A lone phenylalanine stood out in this site, the only aromatic residue on a patch of helices and short loops otherwise rich in lysines and leucines. The patch belonged to our target, a C-GCAxxG-C-C family protein, and facing it was a 73-residue minibinder.

The target sequence was: MDNISKAVELFERRFVCSQAVLAAFAEQFGITEKQALQIGACFGGGMSKGEVCGACTGALMVLGLKYGQFDENDIDSRTRGHEIAVLFLEEFKKRKGSYICRDLLGCDLGNEEGKKFARANGLFGKICPNMVRAAAEIVSEILENDD

The binder started as: QLISKLSAPELVEKAREYMEKNKLGSAVVTLEAIRERLKSGEDSEELKEAREEVKRAMLNNPLKDFYKPYLEQ

Modelled complex:
Amino acid sequence: MDNISKAVELFERRFVCSQAVLAAFAEQFGITEKQALQIGACFGGGMSKGEVCGACTGALMVLGLKYGQFDENDIDSRTRGHEIAVLFLEEFKKRKGSYICRDLLGCDLGNEEGKKFARANGLFGKICPNMVRAAAEIVSEILENDD
Amino acid sequence: QLISKLSAPELVEKAREYMEKNKLGSAVVTLEAIRERLKSGEDSEELKEAREEVKRAMLNNPLKDFYKPYLEQ
Repeated sequence: MDNISKAVELFERRFVCSQAVLAAFAEQFGITEKQALQIGACFGGGMSKGEVCGACTGALMVLGLKYGQFDENDIDSRTRGHEIAVLFLEEFKKRKGSYICRDLLGCDLGNEEGKKFARANGLFGKICPNMVRAAAEIVSEILENDD
Repeated sequence: QLISKLSAPELVEKAREYMEKNKLGSAVVTLEAIRERLKSGEDSEELKEAREEVKRAMLNNPLKDFYKPYLEQ
């Protein structure tokens, strides 16, 4: 199963978007699926506030595992990490119109009224798999182009 | 509020608003509501006009290819 299909499958198994995207790529970067699921757990629903989409935060965590600064004196890797984050977010926004959860769903999951609207109109099932797929696709493209 | 039960004028208003503001989920559900009601035999001229008006608004949207199947299939 490729990483993109795995991300969508994990989301369909009742994991949040951020868990699904991070865990789908985790083992190639030396963290376990369990660790990835736990790390990603708190970023769903736009960090529970309708902010940055969980599929995007999961993808940024994957990209951090590849490109992130880990040496305090390595300013070049810090700059590269920022550039990669911008590259991902701009491409996601180009494809989906926004990287903000409340824009993507059309309601704000940061309040009960928004959650109720999303459930009543089936917004999670109609939108979130597409966000997970797009985020995983963009991550895969970035990783392939770096080769 | 259940988008599928809105009137034809309300569906047009909401579809434009949601697409313009990049409210993807709400836009998709609104487009599908128009399509499904027409498919199920709700054959009002008002609803047919709503579809054409939304279709014109959609063609001006950068995400028109993403939205199109939800209205036209």

Every structure and outcome you will meet here came from a model's predictions, and none from an experiment. At each step, a script made substitutions in the best design so far, which I'll call the baseline, and the variant was compared with it.

## Step 1: Glu32

We began with the binder's Glu32 to Arg, which was predicted to be worse than the baseline. Glu32, in helix 2, had formed a salt bridge with the target's Lys126, and the arginine variant could not be placed with confidence. Putting a positive charge opposite a lysine plausibly turned attraction into repulsion. The baseline stayed.

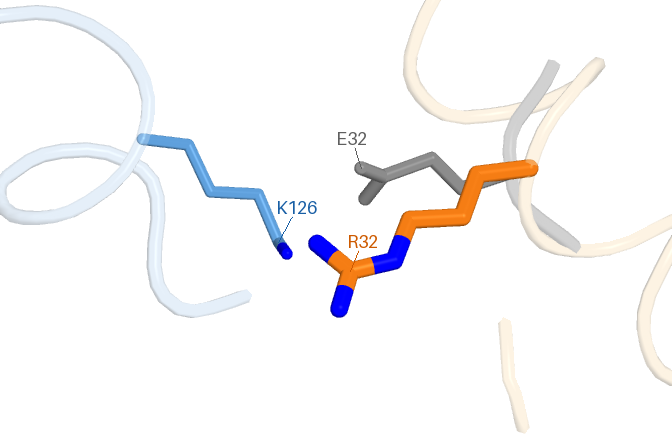
Glu32 to Arg, laid onto the earlier design's pose, with the old side chain in gray, the new one in orange and the target's Lys126 in blue. The close-ups each come from a single predicted structure, whose polar contacts are dashed; the discussion ignores those that don't recur across predictions.

## Step 2: Ser26

By the model's reckoning, the Ser26 to Ala variant bound about as well as the baseline. In helix 2, serine had made hydrogen bonds to the backbone of the target's Leu105 and Gly106. Alanine kept only the backbone-to-backbone bond with Leu105 but rested against the target's Phe117, perhaps an even trade. Serine remained.

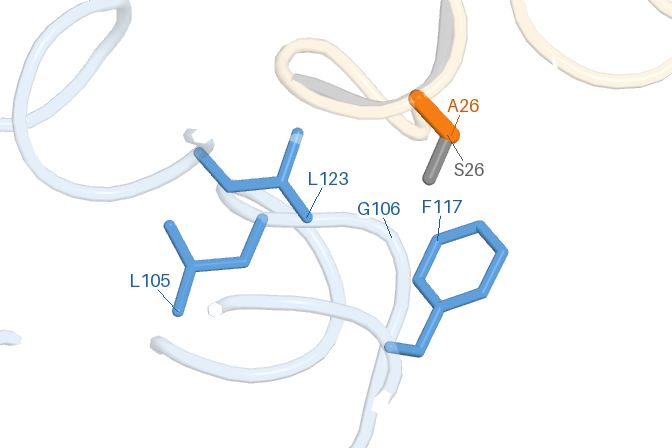
Ser26 to Ala, with the target's Leu105, Gly106, Phe117 and Leu123.

## Step 3: Lys23 and Val28

Our calculations indicated that Lys23 to Tyr together with Val28 to Leu disfavored complex formation. The binder's loop residue Lys23 had lain against the target's Gly106, while Val28, in helix 2, had grazed Lys126 and Ile127. Added bulk may have interfered, but with no reliable pose, neither substitution could be singled out. Both were dropped.

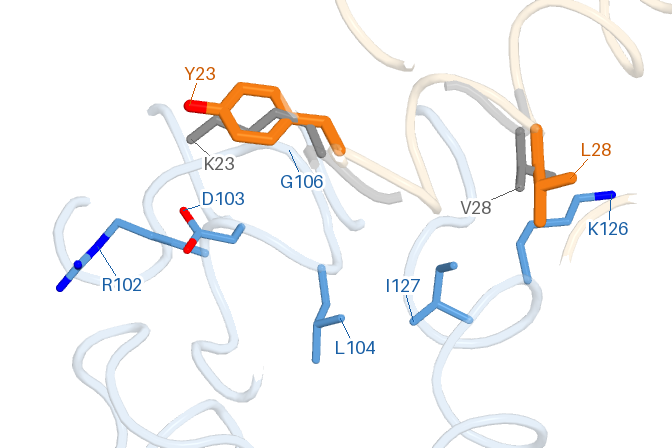
Lys23 to Tyr and Val28 to Leu, with the target's Arg102, Asp103, Leu104, Gly106, Lys126 and Ile127.

## Step 4: Gly25

Gly25 to Pro was computed to be unfavorable. This glycine in helix 2 had shared a backbone hydrogen bond with the target's Leu104, and the variant's placement was uncertain. Proline has no amide hydrogen to donate and adds a rigid ring, either of which could spoil so close an approach. We kept glycine.

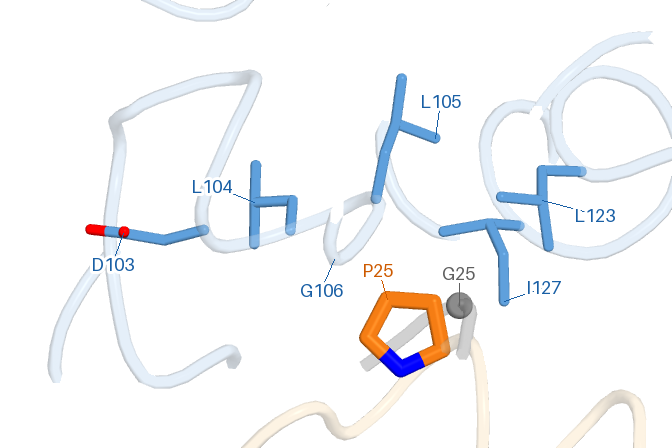
Gly25 to Pro, with the target's Asp103 through Gly106, Leu123 and Ile127.

## Step 5: Ser40

Per the model, Ser40 to Ala probably gave a large boost in affinity. Neither side chain at this helix 2 position touched the target consistently. Yet contacts appeared elsewhere: the binder's Leu2 met the target's Ala120, Phe66 met Lys96, and Tyr70 met Lys126. Alanine favors helices, so it may have steadied the binder's fold, though that is an inference. This became the baseline.

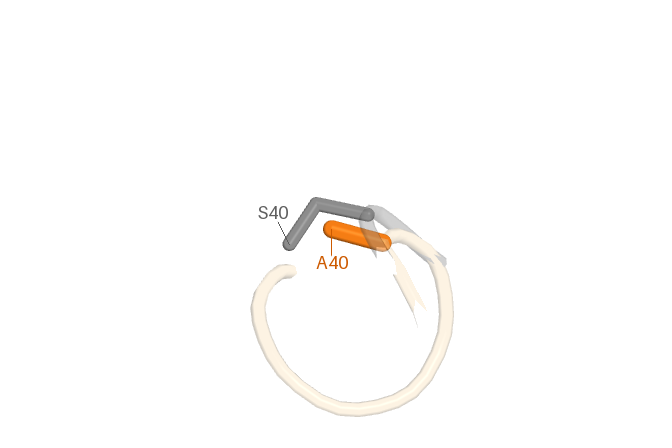
Ser40 to Ala, with no target residue close enough to draw.

## Step 6: Tyr70

Predicted binding after Tyr70 to Glu was much weaker. From helix 4, the tyrosine had leaned on the target's Lys126 and Ile127 and made a hydrogen bond to Asn130. With glutamate, the model found no convincing arrangement. A nearby lysine was apparently no compensation for losing the ring and its hydroxyl, and tyrosine stayed.

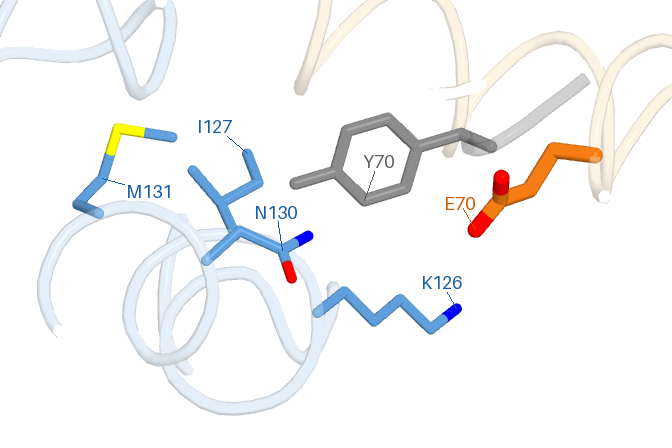
Tyr70 to Glu, with the target's Lys126, Ile127, Asn130 and Met131.

## Step 7: Ser26 and Arg51

Ser26 to Ala, now paired with Arg51 to Phe, was predicted to be better than the baseline. Ala26 kept the backbone bond to the target's Leu105 and the contact with Phe117, but gave up serine's other bonds and its contact with Gly106. Position 51, in helix 3, had no persistent target contact either way, and the binder's Leu63 eased away from Gly97.

These contacts did not explain the gain. Ala26 alone had been neutral, but on an earlier baseline, and Phe51 was never tested alone. Both were carried forward.

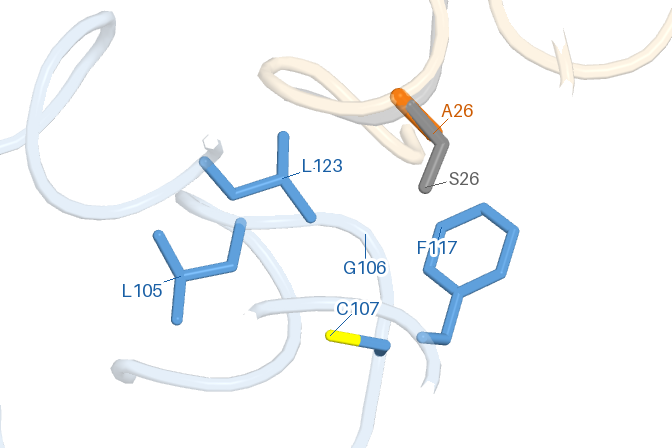
Ser26 to Ala, with the target's Leu105, Gly106, Cys107, Phe117 and Leu123.

## Step 8: Lys23 and Asp65

The model rated the variant with Lys23 to Gly and Asp65 to Tyr a far weaker binder. Lys23 had sat against the target's Gly106, and Asp65, in helix 4, had only brushed Arg95 and Lys96. The variant had no trustworthy pose. A floppier loop or a lost negative charge near basic residues could have been responsible. Neither substitution was kept.

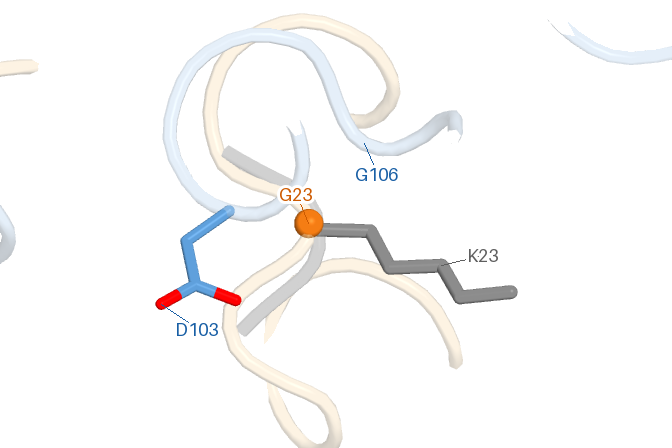
Lys23 to Gly, with the target's Asp103 and Gly106.

## Step 9: Ile3

Our calculations suggested that Ile3 to Gln hindered complex formation. In the binder's N-terminal loop, isoleucine had nestled against the target's Phe117 and Asn121, with a backbone hydrogen bond to the latter. Glutamine hardly reached Asn121.

The binder's Gln1 also lost its bond to Asn121, Leu2 left Ala120, and Val28 left Lys126, although Val29 gained Asn121 and Leu63 regained Gly97. A hydrophobic side chain beside the phenylalanine seemed to hold the terminus down, and we retained isoleucine.

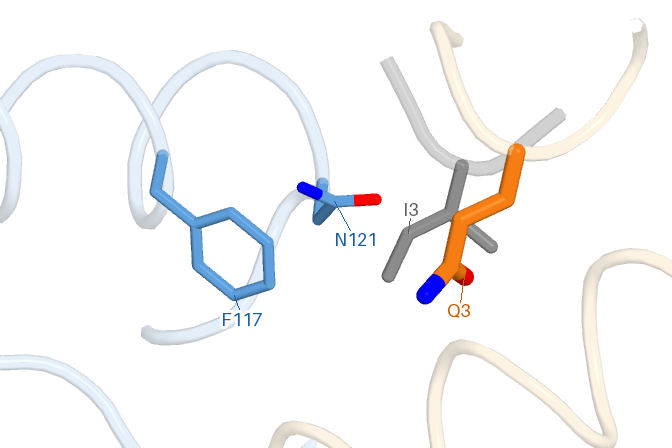
Ile3 to Gln, with the target's Phe117 and Asn121.

## Step 10: Val28

Val28 to Phe came out as strongly unfavorable in the prediction. Valine now fitted against the target's Lys126 and Ile127, whereas the phenylalanine variant could not be positioned reliably. The space was probably too tight for a ring, a reading that also fit the earlier pair containing leucine. Valine stayed.

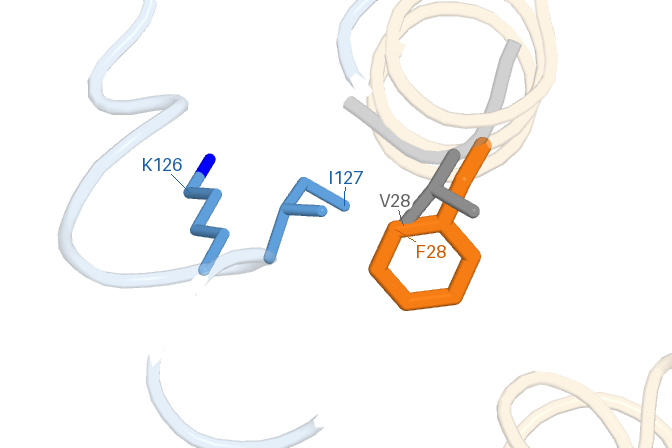
Val28 to Phe, with the target's Lys126 and Ile127.

## Step 11: Tyr70

According to the model, Tyr70 to Leu probably lowered affinity sharply. Tyrosine had touched the target's Lys126, Ile127 and Asn130, with hydrogen bonds to Asn130 and the Ile127 backbone. Leucine, like glutamate, left the pose in doubt. Neither hydrophobicity nor polarity alone sufficed, suggesting that tyrosine's combination of reach, ring and hydroxyl mattered. The baseline held.

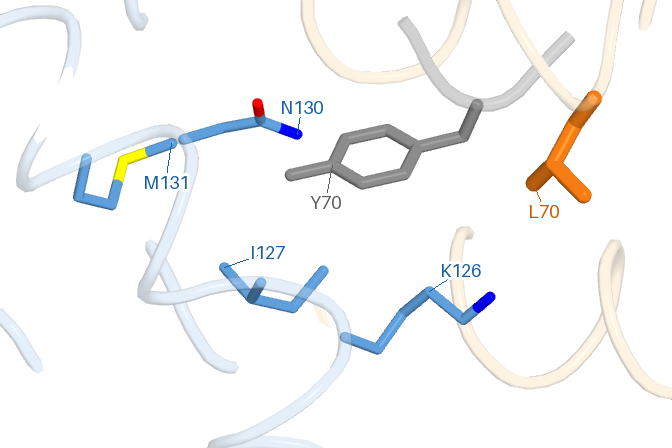
Tyr70 to Leu, laid onto the earlier design's pose, with the target's Lys126, Ile127, Asn130 and Met131.

## Step 12: Leu63

Modelled binding after Leu63 to Lys was stronger. From a binder loop, leucine had scarcely touched the target's Gly97. Lysine settled against it and made a hydrogen bond to its backbone, while the binder's Leu24 gained contact with Asp103. A long, flexible hydrogen-bond donor seemed well suited to this exposed backbone, and the variant became the baseline.

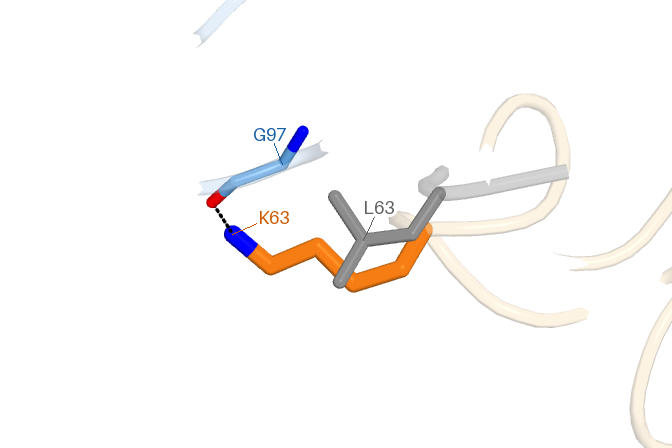
Leu63 to Lys, with the target's Gly97.

## Step 13: Leu59

Leu59 to Arg was predicted to be roughly equivalent to the baseline. Neither residue at this helix 3 position made lasting contact with the target, which may be why the new charge was tolerated. The binder's Tyr70 stopped resting on the target's Lys126, without evident cost. We kept leucine.

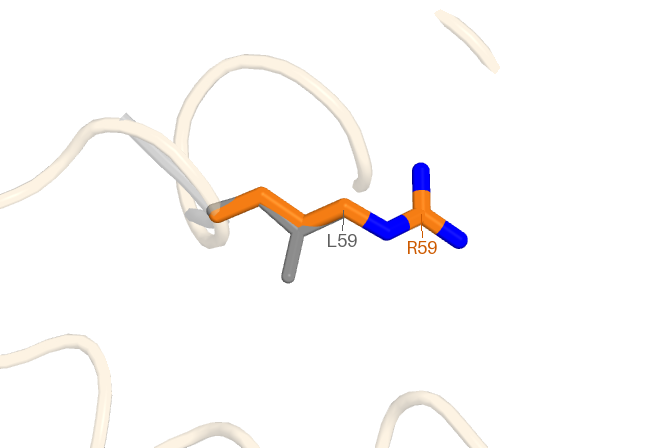
Leu59 to Arg, with no target residue close enough to draw.

## Step 14: Ile3 and Phe66

By the model's estimate, combining Ile3 to Leu with Phe66 to Gln made a much weaker binder. Ile3 had engaged the target's Phe117 and Asn121, and Phe66, in helix 4, had lain among Lys96, Leu104, Ile127 and Met131. No dependable pose emerged. Glutamine in that largely hydrophobic patch was the more drastic change, but the effects could not be separated. Both were discarded.

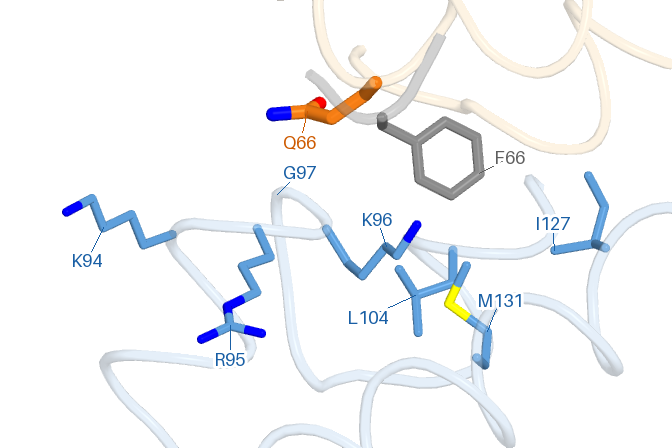
Phe66 to Gln, with the target's Lys94 through Gly97, Leu104, Ile127 and Met131.

## Step 15: Leu24 and Phe66

Our calculations indicated that Leu24 to Phe with Phe66 to Tyr strongly disfavored complex formation. In helix 2, Phe24 kept the backbone bond to the target's Asp103 and the contact with Leu104, but traded packing against Asp103 for Ile127. Tyr66 left Leu104, Ile127 and Met131 to lie along Arg95, Lys96 and Gly97. The binder's Lys63 and Tyr70 lost hydrogen bonds to the backbone of Gly97 and Lys126, respectively.

Perhaps the two rings competed for space, or the hydroxyl resisted burial. The baseline was unchanged.

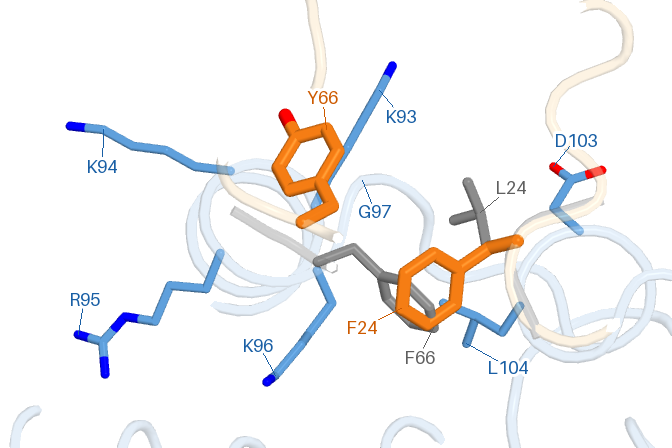
Phe66 to Tyr and Leu24 to Phe, with the target's Lys93 through Gly97, Asp103 and Leu104.

## Step 16: Ala57

Ala57 to Gln had essentially no computed effect on binding. Neither side chain, in helix 3, engaged the target steadily, so there was presumably little to gain or lose. Alanine remained.

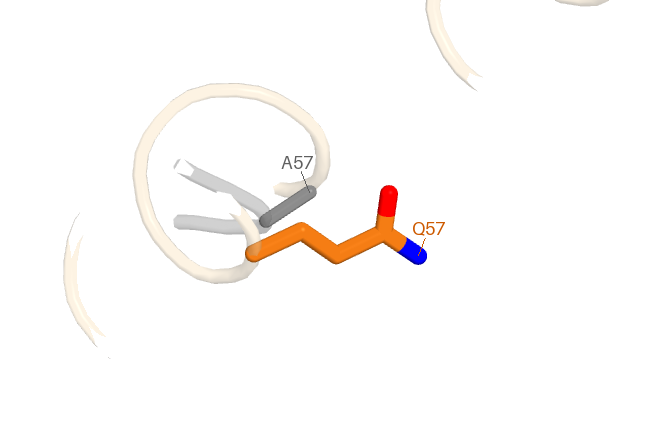
Ala57 to Gln, with no target residue close enough to draw.

## What the target wanted

The best design overall came from step 12 and carried Ser26 to Ala, Ser40 to Ala, Arg51 to Phe and Leu63 to Lys. Its interface was confidently modelled, and it was predicted to bind far better than the starting design.

Its sequence was: QLISKLSAPELVEKAREYMEKNKLGAAVVTLEAIRERLKAGEDSEELKEAFEEVKRAMLNNPKKDFYKPYLEQ

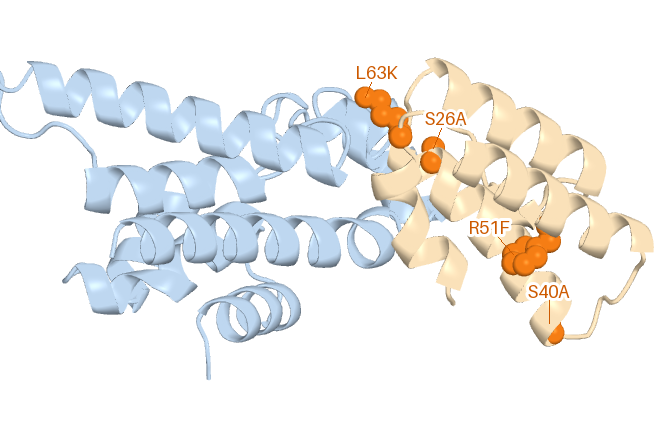
The final complex, with the target in pale blue, the binder in pale orange and the side chains that differ from the start as orange spheres.

So what did the predictions favor? At the center, they favored the binder's Leu24, Gly25 and Ala26 bonding backbone to backbone with the target's Asp103 through Leu105, with serine also tolerated at 26. Around these they favored hydrophobic side chains of fitting size: Ile3 against the target's Phe117, compact Val28 against Ile127, and Phe66 among Leu104, Ile127 and Met131, though Phe66 was only ever changed in pairs.

The favored polar partners were the binder's acidic Glu32 for Lys126, Tyr70 for Asn130 and the neighboring backbone, and Lys63 for the backbone of Gly97. Away from the interface, Ala40 brought the one large predicted gain.

The predictions argued against proline at binder position 25, a positive charge at 32, a polar residue at 3, extra bulk at 28, and giving up tyrosine's ring and hydroxyl at 70.